# Redesigning a minibinder for an Aha1-like domain

The target is an Activator of Hsp90 ATPase homologue 1/2-like C-terminal domain-containing protein from Jiulongibacter sediminis. The binder is a 63-residue minibinder with two helices.

Target sequence: MTTEILAEPGKLDFYIKRMFRASLPLVYRTFTEKDLFVKWFMPADAGLTAESMNCREGGSFHLSHSGPGGMKMGFKGVYHEVSPENGIIKTSEFIGLPQKLLPVLEMTTFKQIDEERSEVTIHTICPSVAYRDNMISAGMKPTLDITHFQLQNLLDSLS

Starting binder: MMTEEEKKEEEKEERKKTLEFFMAFVKFAIAVLKERKDNPEIKKLIKELEKRYKKLEEEYKKL

Here is the predicted structure of the unmutated complex.
Amino acid sequence: MTTEILAEPGKLDFYIKRMFRASLPLVYRTFTEKDLFVKWFMPADAGLTAESMNCREGGSFHLSHSGPGGMKMGFKGVYHEVSPENGIIKTSEFIGLPQKLLPVLEMTTFKQIDEERSEVTIHTICPSVAYRDNMISAGMKPTLDITHFQLQNLLDSLS
Amino acid sequence: MMTEEEKKEEEKEERKKTLEFFMAFVKFAIAVLKERKDNPEIKKLIKELEKRYKKLEEEYKKL
Repeated sequence: MTTEILAEPGKLDFYIKRMFRASLPLVYRTFTEKDLFVKWFMPADAGLTAESMNCREGGSFHLSHSGPGGMKMGFKGVYHEVSPENGIIKTSEFIGLPQKLLPVLEMTTFKQIDEERSEVTIHTICPSVAYRDNMISAGMKPTLDITHFQLQNLLDSLS
Repeated sequence: MMTEEEKKEEEKEERKKTLEFFMAFVKFAIAVLKERKDNPEIKKLIKELEKRYKKLEEEYKKL
């Protein structure tokens, strides 16, 4: 199973699609429960900390870590929708630099494919075409391959 | 049960993953900031990030 990125030239948005060997409820838990999310969303030795993750409509999140050479990075934002039926809609901004990088709108949906497999689709809308293209070309696919591999391992350990 | 050699190789692979993640972030940040390079503070930050990227890349190549 592999992660696909679907991006039409000149658009503000892209889609990330990945099949996971797990039930929809289990996959949903790994995206919505703080203690599970921090286990897969970043490489294991990066030390991801959830300062807050109130995963409900109107809740906020603030995740951070210190990387190589004391480099700080993280994400913060607000949840606008959180349910298995409608997915997760949030605004998210990279943080950790003295300059702002601007937020994205992210919409995650979950679809049960069969008894053993679920598909996750992440639809992201960026503030500009250049921003979107830069995010994809900077190494988005390899980083997603790393974290989605970790997610499958986490799902296996929970079932 | 993992041997010391297998544990060492696993740590090396985990480090590679971390470096790839941060290299991608720094590259993205540089690209976004370059759209705004009228500002001297932004130009200085870009140069710092370029230096950080080279150091990450050097470490990655050694693994």

The site on the target spans helices, strands and loops. At one end lie M42, P43 and the acidic D45, near helical T143 and I146. Strands contribute H65 through P68 and F94. Toward the other end, a loop from L97 to L101 neighbors a helix bearing Y131, N134 and M135.

Every structure and binding outcome here is computed, and none is measured. Each mutant is built on the best design so far, the parent, and compared with it. Replacements are always in the binder, and because they come in groups, explanations for individual ones are inferences.

1. With F25Q+L33F+L56M in place, predicted binding rises. On the first helix, F25 lay against the target's M73, F94, L97 and L101. Glutamine keeps only F94 but adds a hydrogen bond to H65, trading nonpolar surface for a polar partner. The larger F33 retains leucine's contacts with the target's Q99 and L101 and also reaches L97, while M56 meets P68 much as leucine did. The new bond and the wider loop coverage could both contribute. This mutant becomes the parent.

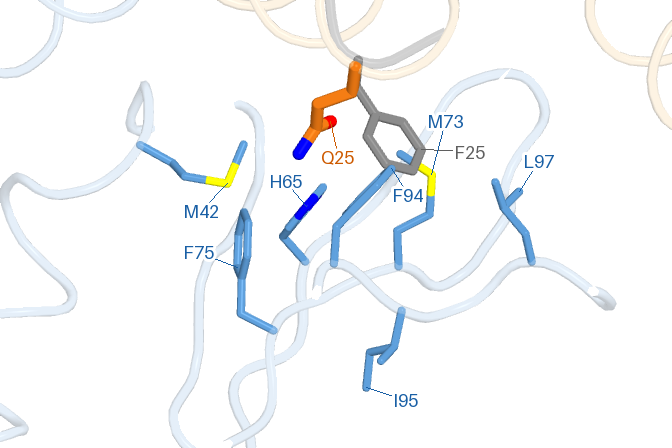
F25Q near the target's H65, M73 and F94, with the old side chain in gray, the new one in orange and target residues in blue. Throughout, dashed lines are the polar contacts of just the one model drawn; the description keeps to bonds found in a majority of the models.

2. The V32M+F33Q+L49I mutant is predicted to bind far less strongly than the parent. Q33 hydrogen-bonds to the backbone of the target's Q99 but leaves L97 and L101, the two leucines that the ring covered. The other replacements add contacts: M32 reaches the target's N134, and I49, on the second helix, reaches M71 and P98. Uncovering the leucines is the likeliest cost, and the parent stays.

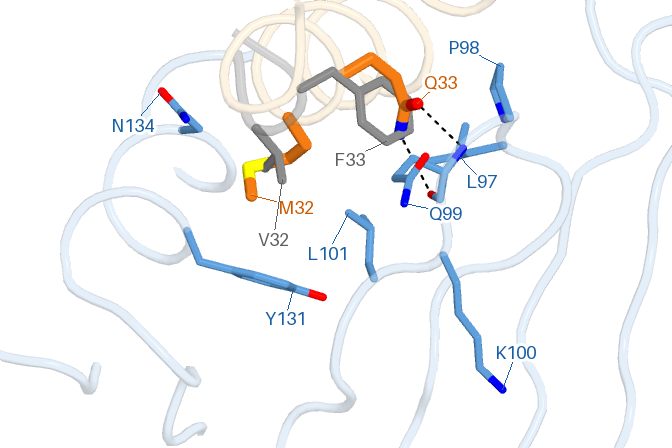
F33Q and V32M beside the target's L97, Q99, L101 and Y131.

3. The predicted change in binding for A29I+F33L is a decrease. Back at leucine, position 33 keeps the target's Q99 and L101 but loses L97. I29 extends from alanine's contact with L101 to F94 and L97 as well, yet the extra nonpolar contact does not rescue the mutant. The ring at 33 may fit the loop better, or position 29 may have little room to spare.

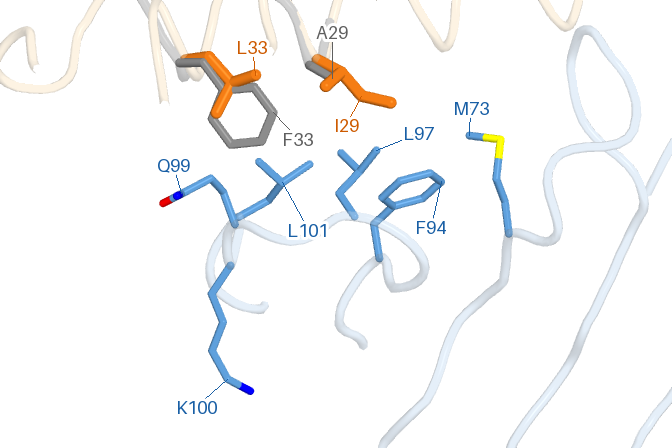
F33L and A29I among the target's F94, L97, Q99 and L101.

4. For Q25S+F33M+L45R, predicted affinity falls far below the parent's. Serine still touches the target's F94 but is apparently too short to bond with H65. M33 keeps only Q99, losing both loop leucines. On the second helix, R45 adds hydrogen bonds to the target's Q99 and the P98 backbone, while the binder's R36 loses its bond to the K100 backbone. The new polar contacts seem a poor exchange for what is lost.

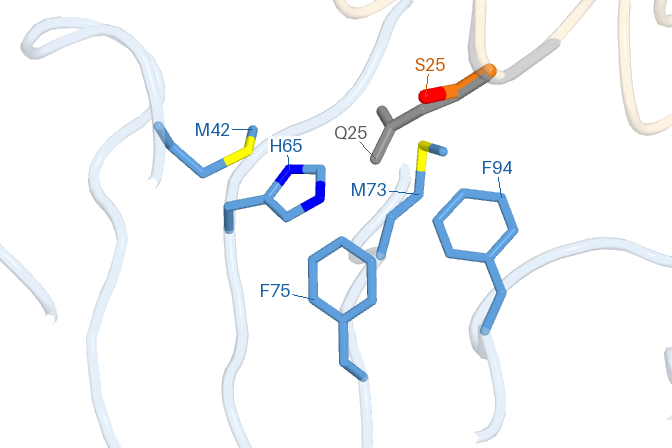
Q25S near the target's H65 and F94.

5. With E20T+A31G+R52D in place, modelled binding strengthens. T20 keeps glutamate's contact with the target's I146 without putting a charge beside it. Where A31 rested against N134, glycine makes a backbone hydrogen bond, perhaps because losing the methyl allows a closer approach. D52 touches the target's P68, giving up arginine's backbone bond there and its contact with M71. Elsewhere, the binder's T18 gains a hydrogen bond to D45, and E35 meets A130. No single replacement can be credited, and all three pass into the new parent.

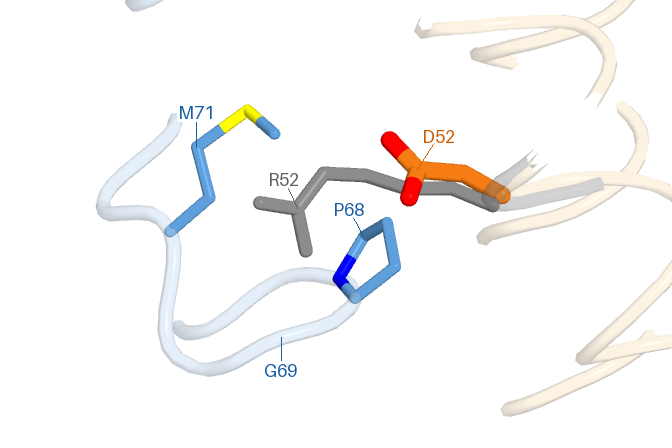
R52D beside the target's P68, G69 and M71.

6. The F21R+A24L+Q25D mutant is expected to bind more weakly than the parent. F21 covered the target's M42, P43, T143, I146 and T147. Arginine loses the last two and brings a charge into a largely nonpolar patch. D25, shorter than glutamine, loses the H65 bond. L24 spreads from the target's G139 to A138, M140 and T143, but that does not make up the difference. The parent's salt bridge from binder R15 to target D45 also disappears.

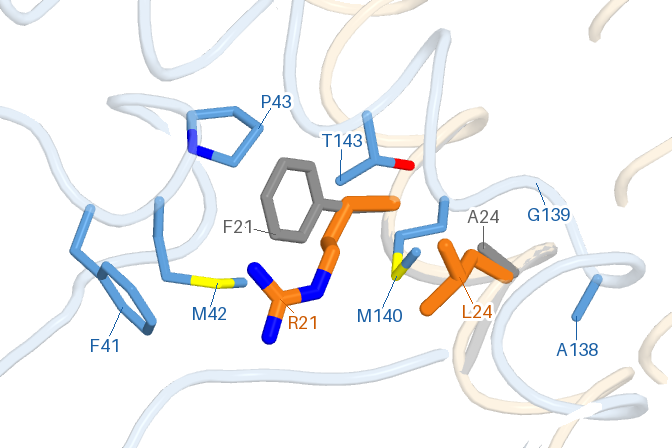
F21R and A24L near the target's M42, P43, G139 and T143.

7. For F21L+F22Y+E41L, the prediction is essentially no change in binding. L21 holds all of the ring's partners except T147, suggesting that an aliphatic side chain can serve here. Y22 loses the target's H65 but hydrogen-bonds to the S66 backbone. Position 41 only grazes Q99, before and after. The binder's R15 and T18 lose their bonds to D45, so gains and losses may cancel. The parent is kept.

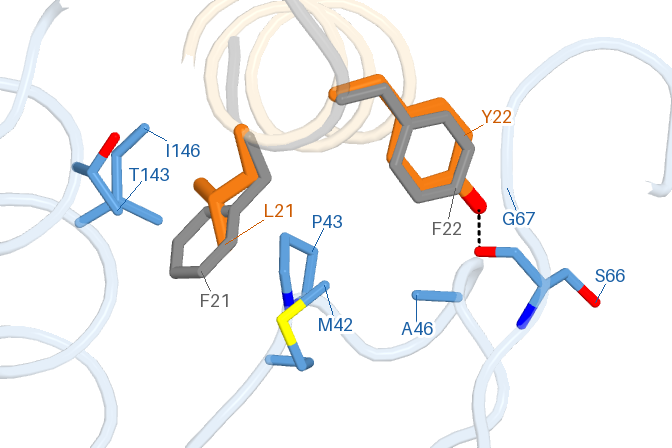
F22Y and F21L near the target's M42, P43, S66 and I146.

8. Predicted affinity for F21L+L45F+L49E declines from the parent's. This time L21 loses the target's I146 as well as T147. F45 shifts from P98 and Q99 to L97 and P98, and E49 is as peripheral as the leucine it replaces. Nearby, the binder's A29 loses L101 and V32 loses Y131. Since F21L was tolerated in the previous mutant, suspicion falls on the second helix, where a bulkier residue at 45 could disturb the fit around the loop.

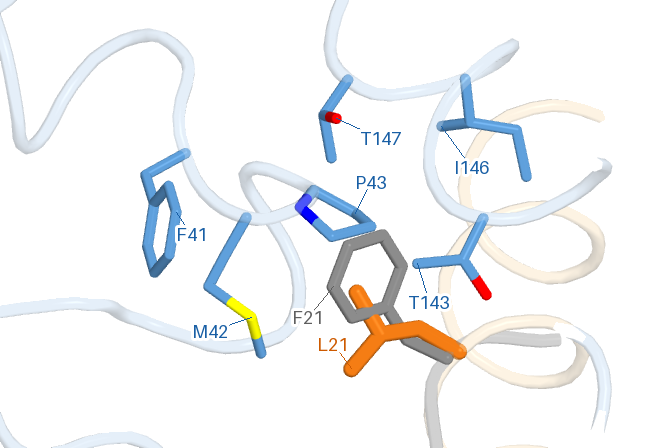
F21L among the target's M42, P43, T143 and I146.

9. With E14A+F28E+L45V in place, predicted binding falls. F28 lay among the target's L101, Y131, N134 and M135, whereas glutamate retains only M135. Replacing a broad ring with a carboxylate in such nonpolar surroundings is probably costly. V45 keeps leucine's partners, and position 14 remains marginal, although the binder's R15 and T18 again lose their bonds to D45.

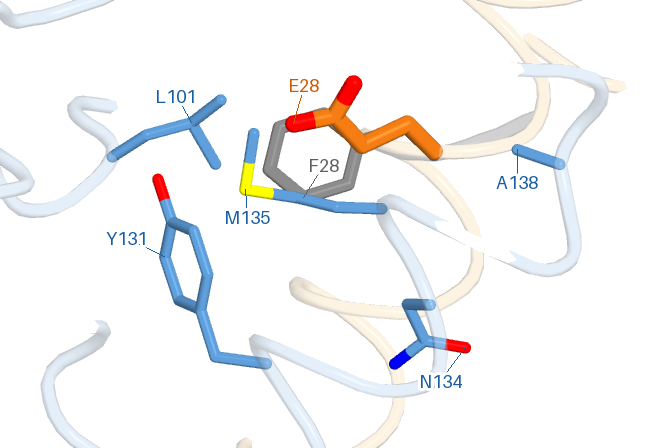
F28E near the target's L101, Y131, N134 and M135.

10. The E14I+F22L+D52Y mutant is predicted to bind about as strongly as the parent. F22 spanned the target's A46 and H65 through P68, but leucine touches only G67. In return, Y52 extends from P68 to G69 and M71, and I14 settles against D45, though the R15 salt bridge goes. These additions may offset the smaller residue at 22, or that ring may matter less than its reach suggests. The parent stays.

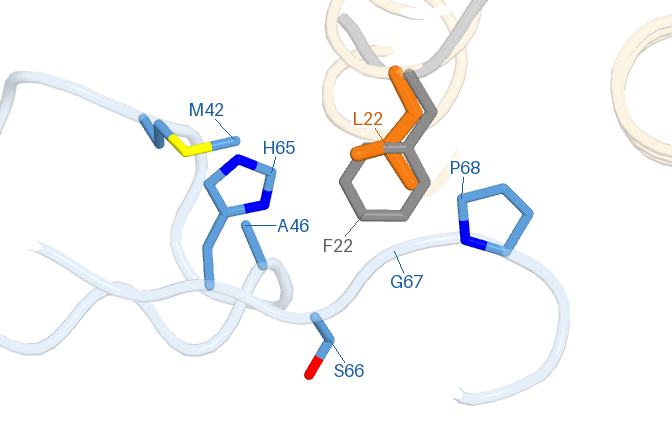
F22L beside the target's A46, H65, G67 and P68.

11. The computed change in binding for F21I+K37E is an increase. I21 keeps the target's M42, P43, T143 and I146, losing only T147, and its neighbor F22 now reaches M42. The compact, branched side chain may let this part of the helix seat better. Position 37, in the binder's loop, has no lasting target contact as either residue, although reversing its charge could act indirectly. Both replacements are carried forward.

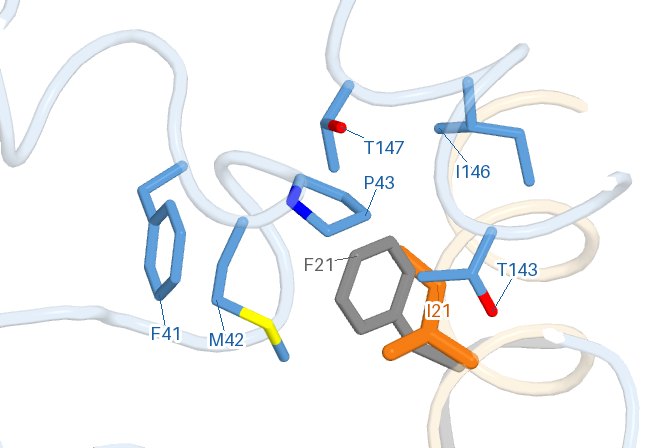
F21I among the target's M42, P43, T143 and I146.

12. For R15L+A24R+D52G, predicted affinity drops below the parent's. L15 cannot form the salt bridge to the target's D45, and the binder's T18 loses its hydrogen bond there too. G52 gives up P68 and may also destabilize the second helix. R24 adds contacts with the target's A138 and M140 and bonds to the M135 backbone. As with leucine earlier, a larger residue at 24 touches more of the target without a predicted benefit.

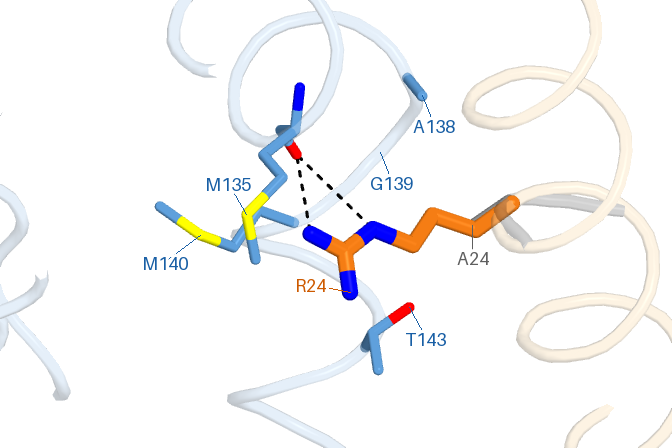
A24R near the target's M135, A138, G139 and M140.

13. With T20F+Q25E+V26L in place, modelled binding stays level, and the parent is retained. E25 preserves both the hydrogen bond to the target's H65 and the contact with F94. Glutamate has glutamine's length, whereas serine and aspartate are shorter and lost the bond, so reach appears to matter more than charge. F20 moves from the target's I146 to P142, and L26 remains at the fringe.

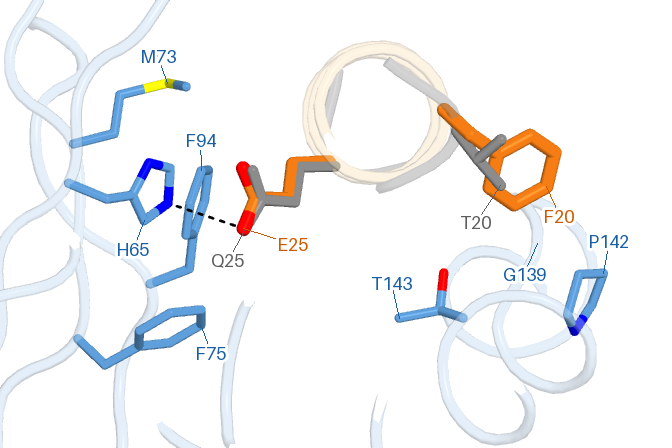
Q25E and T20F near the target's H65, F94 and P142.

14. The G31Q+V32M mutant is expected to bind about as well as the parent and is not adopted. Q31 exchanges glycine's backbone bond to the target's N134 for a simple contact, so that bond looks dispensable. M32 keeps L101 and Y131 and adds N134. Its tolerance here suggests that V32M was not the main problem in mutant 2.

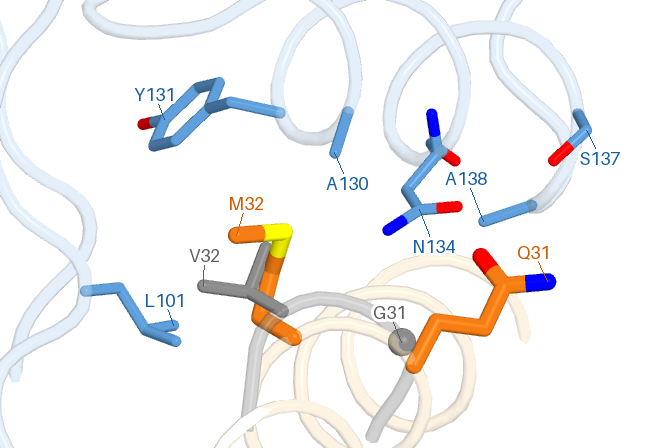
V32M and G31Q beside the target's L101, Y131 and N134.

15. The predicted change in binding for T20N+I21E+F33Q is a large decrease. E21 loses the target's I146 and puts a charge against M42 and P43, while N20 only brushes I146. Q33 keeps L101 but loses L97 and Q99. The binder's T18 and R36 also lose their hydrogen bonds. Two separate nonpolar contact areas become polar at once, which plausibly explains the size of the drop.

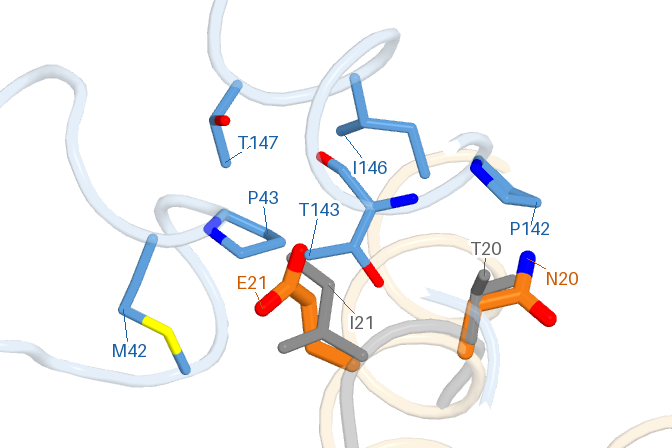
I21E and T20N near the target's M42, P43 and I146.

16. Computed affinity for K17R+F28H+F33Q is lower than the parent's. R17 keeps the target's I146 but loses P43. H28 retains Y131, N134 and M135 and gains hydrogen bonds with N134. Q33, however, scarcely reaches the loop that phenylalanine covered. That is the recurring suspect, though a more polar ring at 28 may carry its own cost.

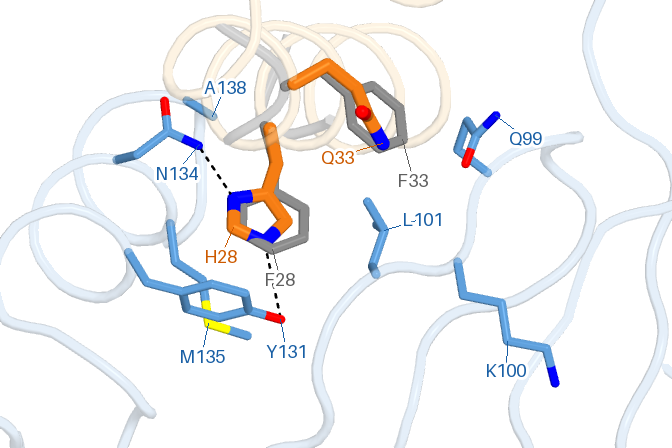
F28H and F33Q near the target's Q99, L101, Y131 and N134.

17. With F28Y+A29R+M56I in place, predicted binding weakens. Y28 keeps the ring's partners and adds the target's F94, and I56 still meets P68. R29 leaves L101, touching L97 and bonding to the I95 backbone instead. Meanwhile, the binder's Q25 loses F94, and F22 loses M42 and A46. A long side chain at 29 may push the helix out of position, though the tyrosine hydroxyl cannot be cleared of blame.

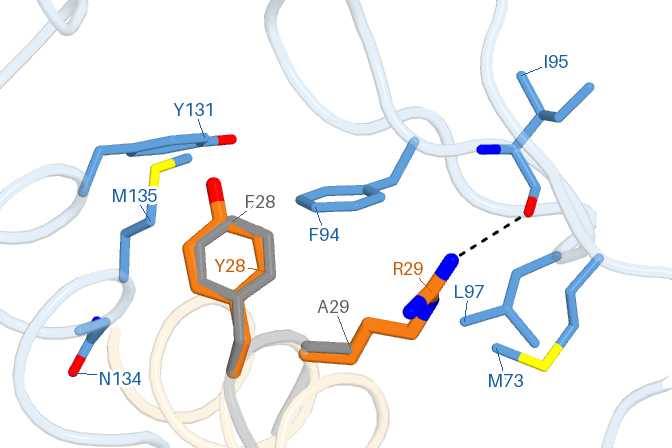
F28Y and A29R near the target's F94, I95, L97 and Y131.

18. The T20V+F28M mutant is predicted to bind about as strongly as the parent, which stays. Valine resembles threonine in shape and keeps the target's I146, suggesting the hydroxyl is unnecessary. M28 trades Y131 for L101 while holding N134 and M135. Position 28 thus seems to need nonpolar bulk more than an aromatic ring.

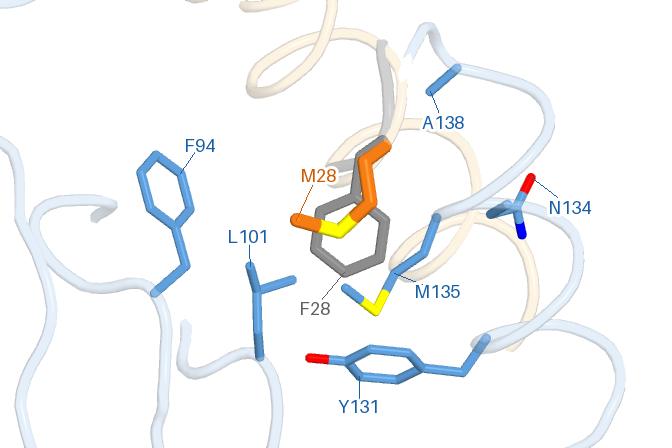
F28M among the target's L101, Y131, N134 and M135.

19. For R15N+D52M, computed binding shows no real change, and the parent is kept. N15 loses the salt bridge to the target's D45, and the binder's T18 loses D45 and A46. M52 keeps P68 and adds M71. Either that extra contact compensates, or the bonds to D45 contribute only modestly.

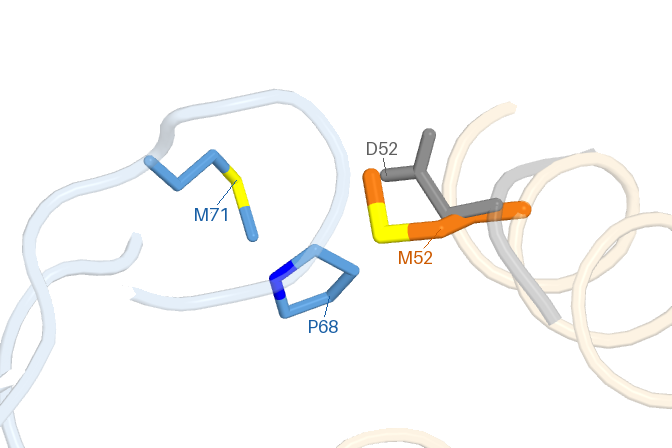
D52M beside the target's P68 and M71.

The best design overall is mutant 11, which carries E20T+F21I+F25Q+A31G+L33F+K37E+R52D+L56M relative to the start. It is predicted to bind far better than the starting design, and its interface is modelled with confidence.

Final binder: MMTEEEKKEEEKEERKKTLTIFMAQVKFAIGVFKEREDNPEIKKLIKELEKDYKKMEEEYKKL

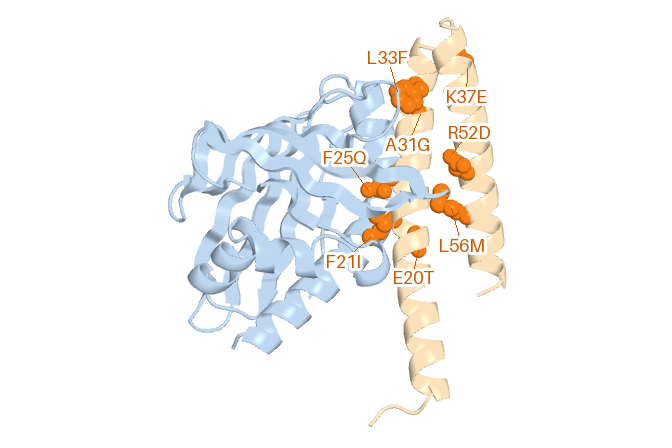
The final complex, with the target in pale blue, the binder in pale orange and side chains that differ from the start as orange spheres.

For this target, the predictions favor a mostly nonpolar face on the first helix, carried by binder positions 21, 25, 28 and 33. Position 21 suits a hydrophobic residue, with isoleucine in the best design, against the target's M42, P43 and I146. Position 25 suits glutamine or glutamate, long enough to bond with H65. Position 28 suits phenylalanine or methionine beside M135. At 33, phenylalanine covers the L97 to L101 loop, and every mutant that replaces it has weaker predicted binding.

Around that core, the predictions favor alanine at binder positions 24 and 29 and leucine at 45. Positions 20, 22, 31, 32 and 52 accept some variety, and the bonds from R15 and T18 to the target's D45 can be lost without a predicted penalty in some combinations. The things to avoid, bearing in mind that none was tested alone, are charge at 21 or 28, short side chains at 25, bulk at 24 or 29, and giving up nonpolar coverage of the loop for an extra hydrogen bond.